Engineer: The feature that stands out on this target, a DsrE family protein from Betaproteobacteria, is a positively charged arginine on a helix, facing the binder. These are the two starting chains.
Target: MYHLSDGVAQASRAMNNIRNHLTADPTVKIVVVAHGAGLDFLLDGATGSNGQPFAGAIADLANKGVRFAACNNTLQTRNISRDRLAMETAVVPSGVAEVARLQSREQFVYLRP
Starting binder: SNHRRMTPAEVDRAAALIERWAEQRDEESLEALVAEYGRNPENAQLLQRMIRVAEDEYGPRDPIPFPNQ

Computed backbone of the complex, before any changes:
């Protein structure tokens, strides 16, 4: 799993890391858990520091089976409507709980770009 | 025993307690959790990771010492 908490620069690195990861292991299961500022790349119109939009990369990776999970506690704290999230995004009750669940119940490895 | 790996149910409870600690500053409950499970190195790594995730969401908190220091 990829833990994103640190804004769009981290998300850009994560998208590159995930593409390389899928190339090295096409059968790998990948979940991105986004909370805090790490949720920003999932918002409608989000761009990287060089102005590149995230929407295309998100759609492409989702079509390859990558799961994108957004923390509901972050949405509530930042007053963000679910309508602003990329359509490929699943909302989870808590980012902390999802990180714990993926490691303990689904045996995901923890990666933080 | 407090030297064995936490079960998935125990991990779920730990995550909820750590999130509550980060949100509400319930240090006594977190200290008890760390005392119970933190002697096992795999548990300690997982607890410290969950603490980091919770601090990334709610802001930094004072460190909680683990029993093997």
């Amino acid at each position: 799993m990829y833990h994103l908490s640190d804004g769009v620069a981290q998300a850009s690195r994560a998208m590159n890391n995930i593409r390389n990861h899928l190339t090295a292991d096409p059968t790998v299961k990948i979940v991105v858990v986004a909370h805090g500022a790490g949720l920003d790349f999932l918002l409608d119109g989000a761009t990287g520091s060089n102005g590149q939009p995230f929407a295309g990369a998100i759609a492409d990776l989702a079509n390859k089976g990558v799961r994108f999970a957004a923390c509901n506690n972050t949405l509530q704290t930042r007053n963000i409507s679910r309508d602003r999230l990329a359509m490929e995004t699943a909302v989870v009750p808590s980012g902390v709980a999802e990180v714990a669940r993926l490691q303990s119940r689904e045996q995901f490895v923890y990666l933080r770009p | 025993s407090n030297h064995r790996r936490m079960t998935p149910a125990e991990v779920d409870r730990a995550a909820a307690l750590i999130e509550r600690w980060a949100e509400q500053r319930d240090e006594e409950s977190l200290e008890a959790l760390v005392a119970e499970y933190g002697r096992n190195p795999e548990n300690a790594q997982l607890l410290q990771r969950m603490i980091r995730v919770a601090e990334d969401e709610y802001g930094p908190r004072d460190p909680i010492p683990f029993p093997n220091q």
That arginine is the target's Arg105. How does the starting binder meet it and its surroundings?

Analyst: With its first and third helices. On helix 1, Asp12 forms a salt bridge with Arg105, Pro8 and Val11 lie against the same stretch of target helix, and Glu19 hydrogen-bonds to the target's Asn73 and Ser94. On helix 3, Val53 covers a greasy patch, while Asp56 and Glu57 make polar contacts with target loops. All of this is computed: nobody has measured binding here, and both the structures and the effects come from a prediction model. Each mutant is compared with the running best, and a mutation is carried forward only if it improves on that.

Engineer: True or false: glutamate 57 to tyrosine makes the binder a weaker binder of the target.

Analyst: True, it is predicted to become weaker. On helix 3, Glu57 hydrogen-bonds to the target's His35 and Thr74 and to the backbone of Gly36. With Tyr57 the model finds no placement it trusts. Tyrosine is bulkier and lacks the negative charge, which may not suit this polar pocket. The starting binder remains the running best.

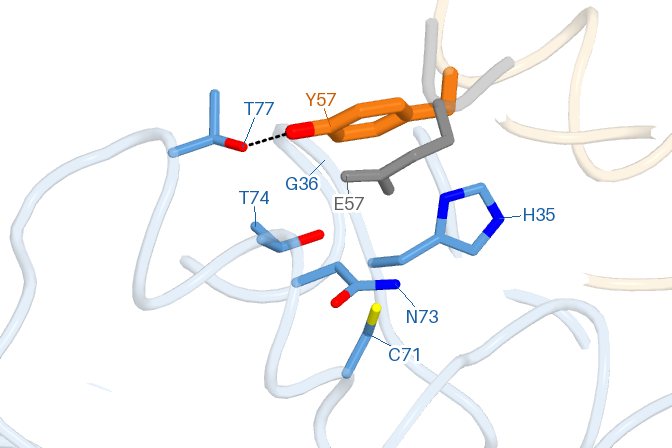
Glutamate 57 to tyrosine, with the old side chain in gray, the new one in orange and target residues including His35, Gly36 and Thr74 in blue. Here and below, any dashes link polar atoms that lie close in one sampled model; a bond that most other predictions lack is treated as absent in the text.

Engineer: Does valine 11 to glutamine hurt the binder's binding?

Analyst: Yes, it is predicted to hurt binding. Val11, on helix 1, rests against the target's Ser104. Gln11 gets no dependable pose, so its new contacts can't be read. A plausible reason is that a longer, polar side chain fits less well where a small greasy one sat. The mutation is dropped.

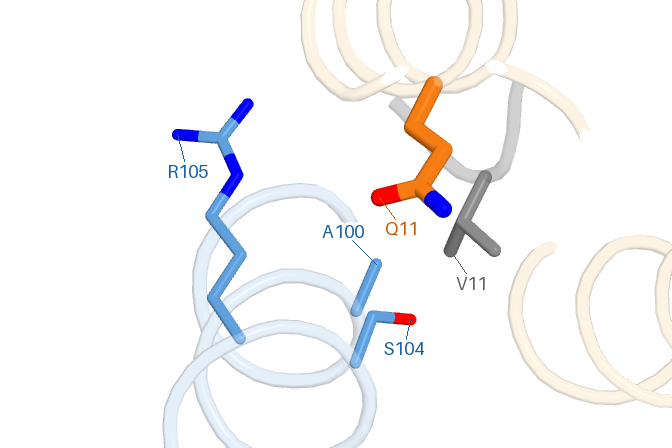
Valine 11 to glutamine, near the target's Ala100, Ser104 and Arg105.

Engineer: Give me a call on aspartate 56 to serine: keep, cut, or indifferent?

Analyst: Cut; binding is predicted to worsen. Asp56, on helix 3, forms a salt bridge with the target's Arg112 and both hydrogen-bonds to and lies against Ser5. The model is unsure where Ser56 goes. Serine has no charge to offer Arg112, which probably accounts for at least part of the loss. The running best is still the starting binder.

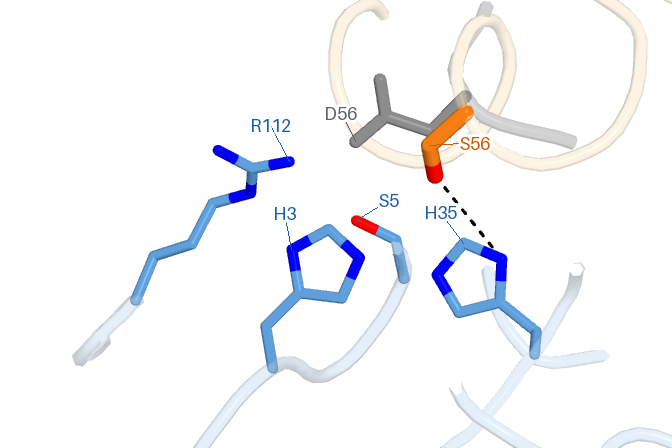
Aspartate 56 to serine, with the target's His3, Ser5, His35 and Arg112.

Engineer: I was wondering whether you might tell me if the alanine 9 to aspartate change makes this binder a weaker binder of the target.

Analyst: Not weaker; stronger, according to the prediction. Ala9, on helix 1, only grazes the target's Arg105. Asp9 forms a salt bridge with it, joining the one from Asp12. A second negative charge beside that arginine is the likely source of the gain. This mutant becomes the running best, so Asp9 is carried forward.

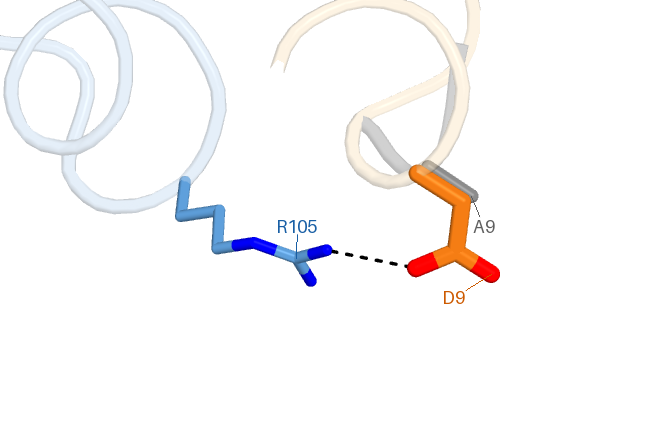
Alanine 9 to aspartate, beside the target's Arg105.

Engineer: In the computational model, does glutamine 45 to arginine tighten or loosen the complex with the target?

Analyst: It tightens the modelled complex. The contacts don't say why: on helix 3, neither Gln45 nor Arg45 holds a lasting contact with the target, and the one listed change is a loss, Val53 no longer touching the target's His35. The improvement is best taken as unexplained. Arg45 joins Asp9 in the running best.

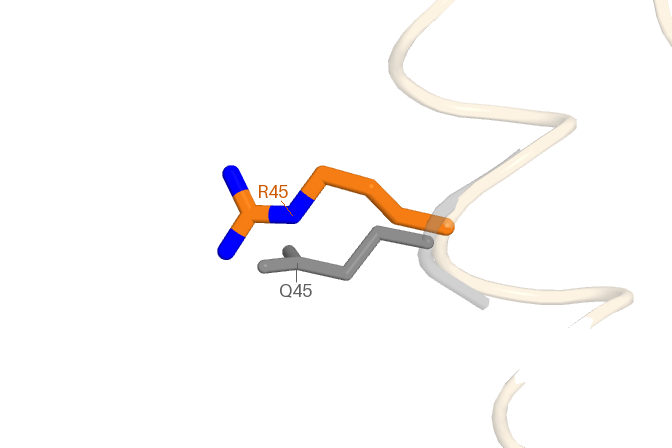
Glutamine 45 to arginine, where no target residue is close enough to be drawn.

Engineer: Would one anticipate the valine 53 to isoleucine variant to bind the target less well than the running best?

Analyst: Yes, the predicted binding is much weaker. Val53, mid-helix 3, lies against the target's His3, Val96 and Val99. Ile53 keeps all three and adds His35, while Met50 gains Val96 and Leu46 loses Gln103. Contacts on this scale don't explain so large a drop; the extra bulk may strain the fit. Valine stays.

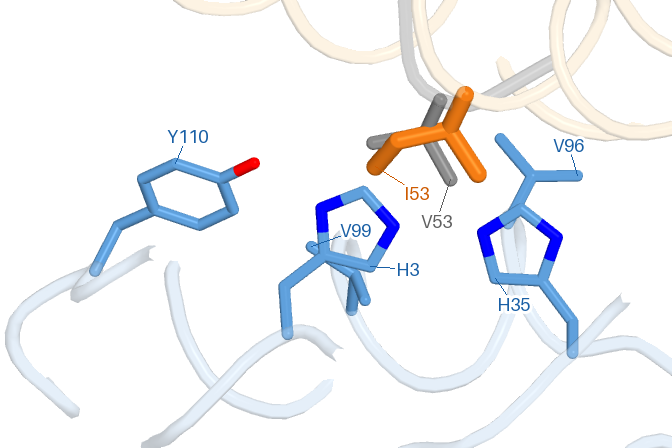
Valine 53 to isoleucine, with the target's His3, His35, Val96, Val99 and Tyr110.

Engineer: True or false: proline 8 to aspartate makes the binder a weaker binder of the target.

Analyst: True, weaker by prediction. Pro8, near the start of helix 1, lies against the target's Arg105. Asp8 stays there and adds a salt bridge, but Asp9 loses its own. Val11 also lets go of Ala100 and Ser104, while Leu46 picks up both and Ala15 reaches Ala97. The new charge seems to replace an existing pairing rather than add to it. Pro8 stays.

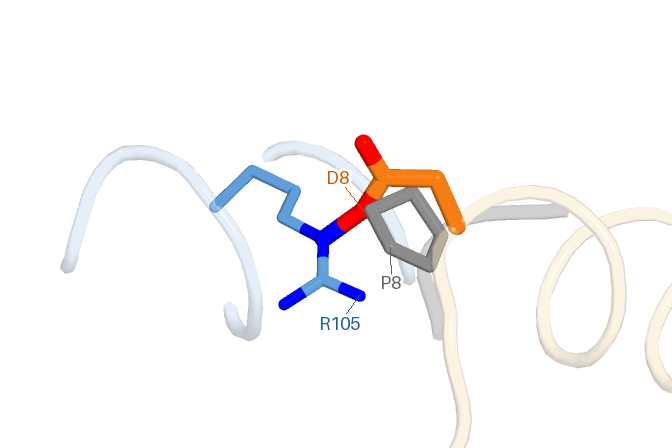
Proline 8 to aspartate at the target's Arg105, with the old binder laid onto the new pose.

Engineer: Does tyrosine 58 to isoleucine hurt the binder's binding?

Analyst: Yes, and the predicted harm is large. Tyr58, toward the end of helix 3, makes only slight contact with the target's Asn73 in the running best. Ile58 has no reliable placement. Isoleucine lacks tyrosine's hydroxyl and aromatic ring, which may matter, but so faint a contact doesn't account for the size of the loss. Tyr58 stays.

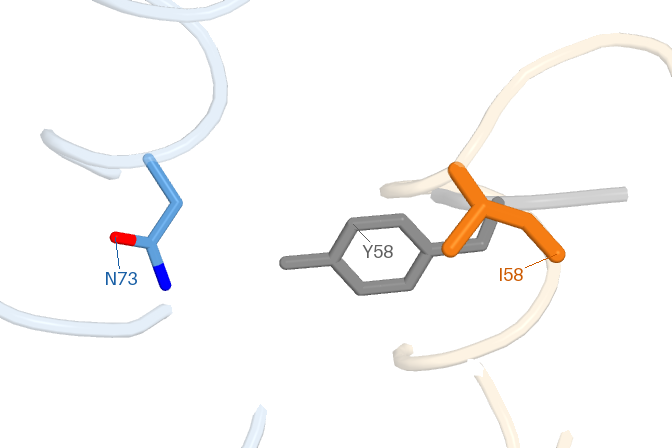
Tyrosine 58 to isoleucine, near the target's Asn73.

Engineer: Give me a call on aspartate 12 to tyrosine: keep, cut, or indifferent?

Analyst: Cut; binding is predicted to be far worse. Asp12, on helix 1, forms a salt bridge with the target's Arg105. The model can't place Tyr12 with any certainty. Tyrosine is large and uncharged, so it can't restore that ionic pairing, a likely part of the cost. The running best keeps Asp12 alongside Asp9.

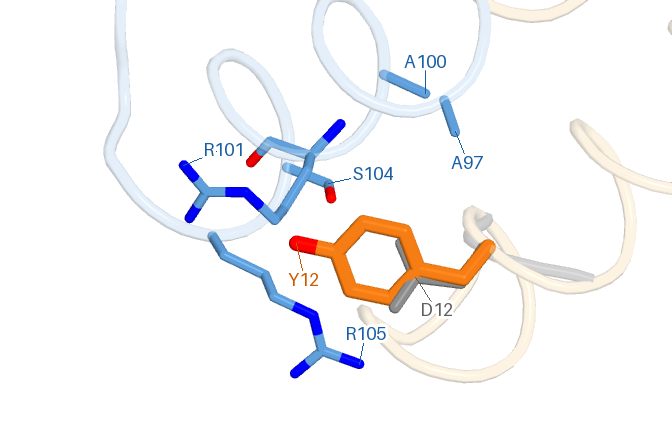
Aspartate 12 to tyrosine, laid onto the earlier design's pose, with the target's Ala97, Ala100, Arg101, Ser104 and Arg105.

Engineer: I was wondering whether you might tell me if the glutamate 57 to tyrosine change, now alongside Asp9 and Arg45, makes this binder a weaker binder of the target.

Analyst: Yes, a much weaker binder, by prediction. This time the pose is readable. Glu57's hydrogen bonds to the target's His35, Thr74 and the Gly36 backbone disappear. Tyr57 instead lies against His35, Gly36, Asn73 and Thr74, and hydrogen-bonds to Thr77 and the Asn73 backbone. Elsewhere, Val53 loses Val99 and Asp56 stops pressing on Ser5. Having more contacts doesn't rescue it; the missing negative charge may be why.

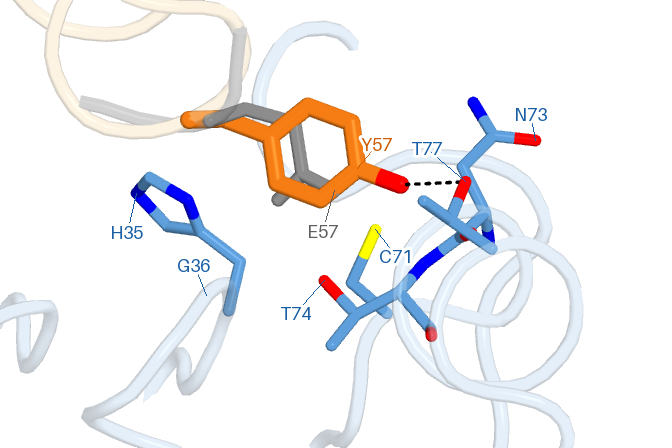
Glutamate 57 to tyrosine in the updated binder, with target residues including His35, Gly36, Asn73, Thr74 and Thr77.

Engineer: In the computational model, does glutamate 57 to lysine tighten or loosen the complex with the target?

Analyst: It loosens the modelled complex, by a wide margin. The same Glu57 contacts are at stake: His35, Thr74 and the Gly36 backbone on the target. Lys57 settles into no trustworthy position. Lysine is long and polar but positively charged, and that reversal of charge probably works against it. Glu57 remains in the running best.

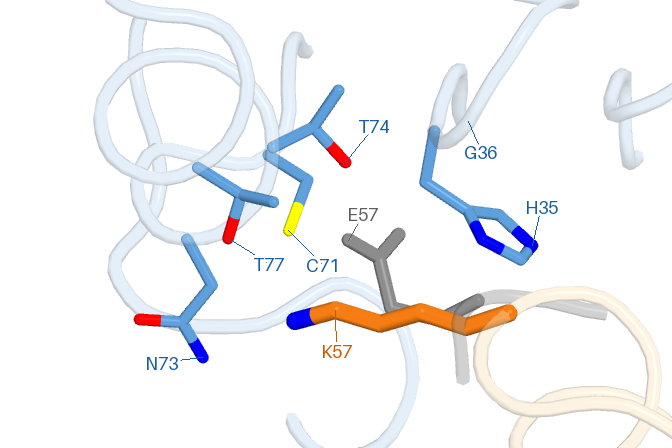
Glutamate 57 to lysine, with target residues including His35, Gly36, Asn73 and Thr74.

Engineer: Would one anticipate the glutamate 19 to methionine variant to bind the target less well than the running best?

Analyst: Yes, it is predicted to bind far less well. Glu19, on helix 1, hydrogen-bonds to the target's Asn73 and Ser94 and rests on Val96. No firm pose emerges for Met19. Methionine could suit the valine, but it has no charged, polar end for the asparagine and serine, a probable reason for the loss. Glu19 stays.

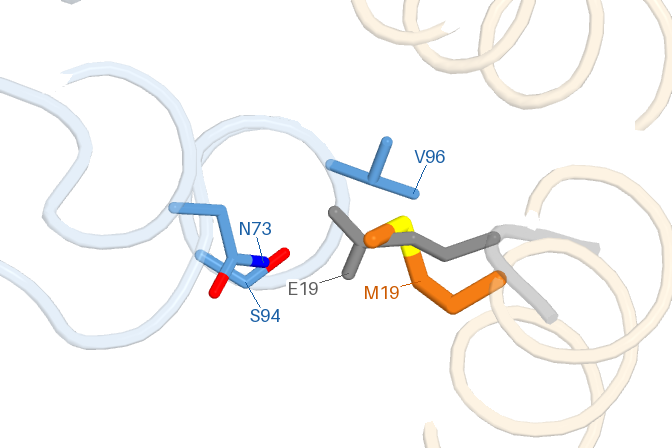
Glutamate 19 to methionine, with the target's Asn73, Ser94 and Val96.

Engineer: True or false: aspartate 56 to glutamine makes the binder a weaker binder of the target.

Analyst: True, and much weaker by prediction. Gln56 still lies against the target's Ser5, but the hydrogen bond to Ser5 and the salt bridge with Arg112 are gone. Val11 also loses Ala100, and Leu46 loses Gln103. Glutamine is polar yet neutral, so the lost charge is a reasonable suspect, as with serine here. Asp56 stays.

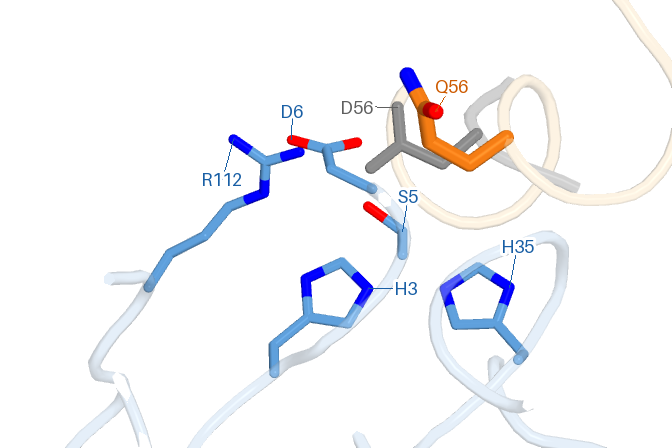
Aspartate 56 to glutamine, with target residues including Ser5, His35 and Arg112.

Engineer: Does alanine 15 to phenylalanine hurt the binder's binding?

Analyst: Yes, severely, in the prediction. Ala15, on helix 1, lightly touches the target's Val96, Ala97 and Ala100. Phe15 can't be placed with confidence. The surroundings are greasy enough for phenylalanine, so its size is the likelier problem: there may be no room for a ring between the helices. Ala15 stays in the running best.

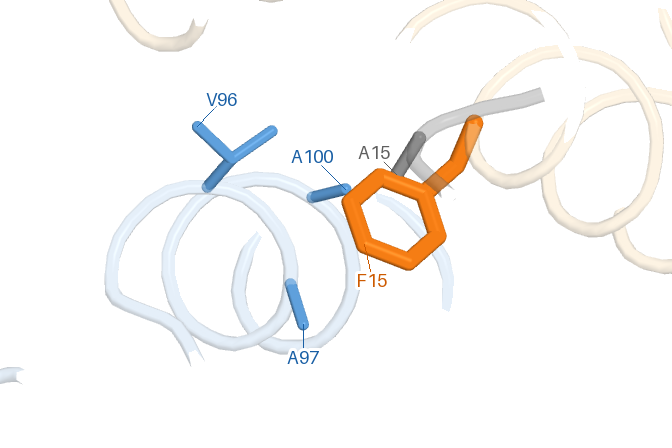
Alanine 15 to phenylalanine, with the target's Val96, Ala97 and Ala100.

Engineer: Give me a call on glutamate 19 to glutamine: keep, cut, or indifferent?

Analyst: Cut; binding is predicted to be far worse. Glutamine is close to glutamate in size and still polar, yet the model has no settled pose for Gln19 to replace Glu19's contacts with the target's Asn73, Ser94 and Val96. The negative charge itself may matter, though none of those partners is charged, so the contacts leave this partly open.

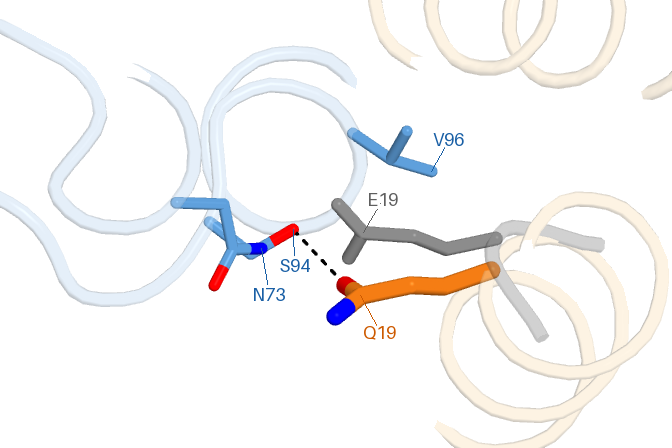
Glutamate 19 to glutamine, with the target's Asn73, Ser94 and Val96.

Engineer: I was wondering whether you might tell me if the aspartate 9 to serine change makes this binder a weaker binder of the target.

Analyst: Yes, a weaker binder, the model predicts. Asp9's salt bridge with the target's Arg105 vanishes, and Ser9 merely brushes that arginine. Serine is small and polar but uncharged, which suggests that charge, more than polarity, is what helps here. Asp9 stays.

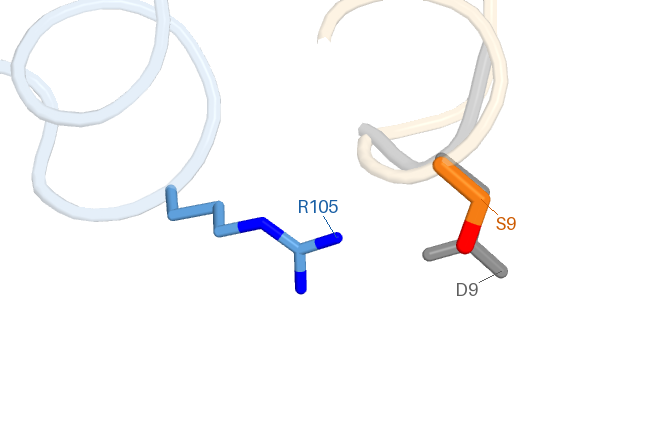
Aspartate 9 to serine, beside the target's Arg105.

Engineer: In the computational model, does tyrosine 58 to phenylalanine tighten or loosen the complex with the target?

Analyst: It loosens the modelled complex. Phe58 loses even the faint touch on the target's Asn73. Further away, Asp9 gives up its salt bridge with Arg105 and Val11 leaves Ala100 and Ser104, while Ala15 gains Val96 and Ala97 and Leu46 gains Ala100. Phenylalanine keeps the ring but lacks the hydroxyl, so that group may be worth having. Tyr58 stays.

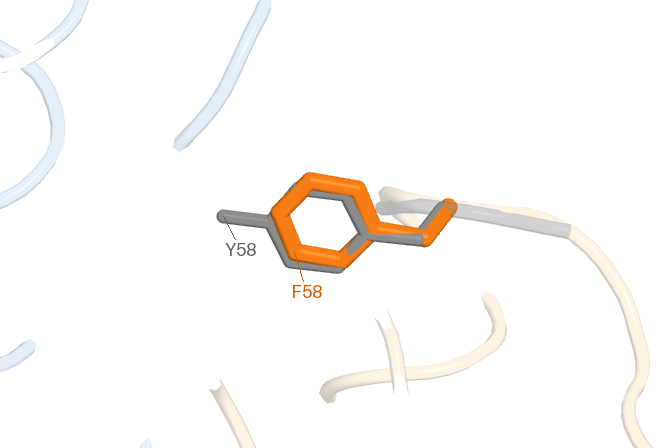
Tyrosine 58 to phenylalanine, with the old binder laid onto the new pose and no target residue close enough to be drawn.

Engineer: Would one anticipate the methionine 50 to leucine variant to bind the target less well than the running best?

Analyst: No; it is predicted to bind better. Met50, on helix 3, rests on the target's Ala100. Leu50 keeps that contact and adds Val99. Both side chains are greasy, but leucine's branched shape may suit this small, nonpolar surface better. The mutation is carried forward, so the running best now holds Asp9, Arg45 and Leu50.

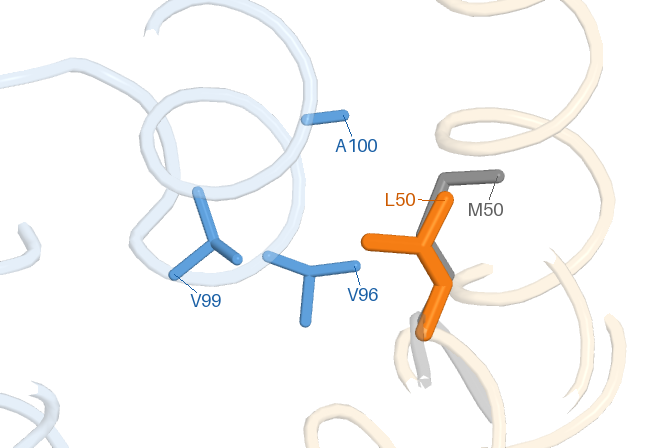
Methionine 50 to leucine, with the target's Val96, Val99 and Ala100.

Engineer: True or false: valine 11 to threonine makes the binder a weaker binder of the target.

Analyst: True, much weaker by prediction. Val11 touches the target's Ala100 and Ser104; Thr11 keeps only the serine, though Pro8 gains a contact there. Threonine is nearly valine's size but more polar, so the likely cost is a poorer match to Ala100. Val11 stays.

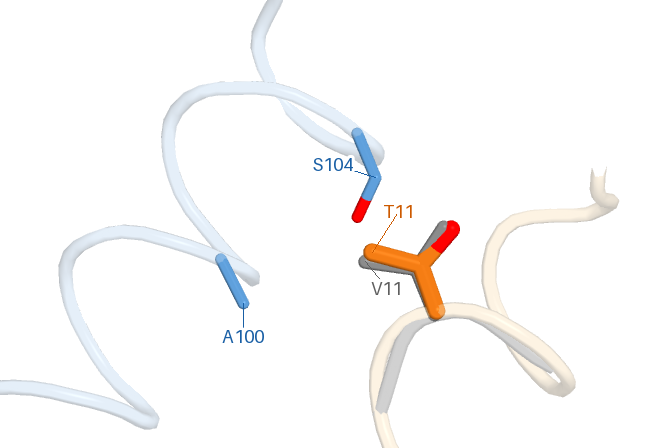
Valine 11 to threonine, with the target's Ala100 and Ser104.

Engineer: So which design comes out on top?

Analyst: The one with alanine 9 to aspartate, glutamine 45 to arginine and methionine 50 to leucine. It is predicted to bind far better than the starting binder, with a confidently modelled interface.
Final binder: SNHRRMTPDEVDRAAALIERWAEQRDEESLEALVAEYGRNPENARLLQRLIRVAEDEYGPRDPIPFPNQ

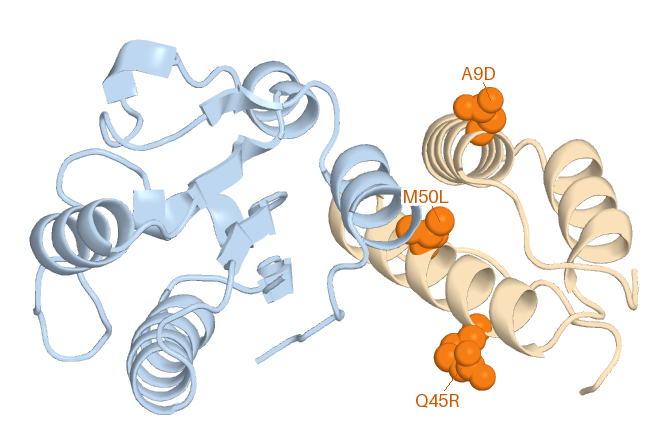
The whole final complex, with the target in pale blue, the binder in pale orange and the side chains that differ from the start as orange spheres.

Engineer: What does this target want from a binder, then?

Analyst: Above all, the predictions favor negative charge in particular places. Aspartates at 9 and 12 both pair with the target's Arg105, and Asp56 pairs with Arg112; the uncharged replacements tried at these positions all do worse in the model. Glu19 and Glu57 are just as demanding, even though their listed partners are neutral or, like His35, only sometimes charged. More negative charge isn't always better, since aspartate at 8 appears to compete with Asp9.

Between those charges, the predictions favor compact, greasy side chains: valine at 11 and 53, alanine at 15, and leucine at 50 against Val99 and Ala100. Avoid polar replacements at 11 and added bulk at 15 or 53. Tyrosine is preferred at 58, though its faint contact doesn't show why, and arginine is predicted to help at 45 for reasons the contacts leave open. Leu46 and Arg49 also touch the target, but with no mutation tried at either, their importance remains untested.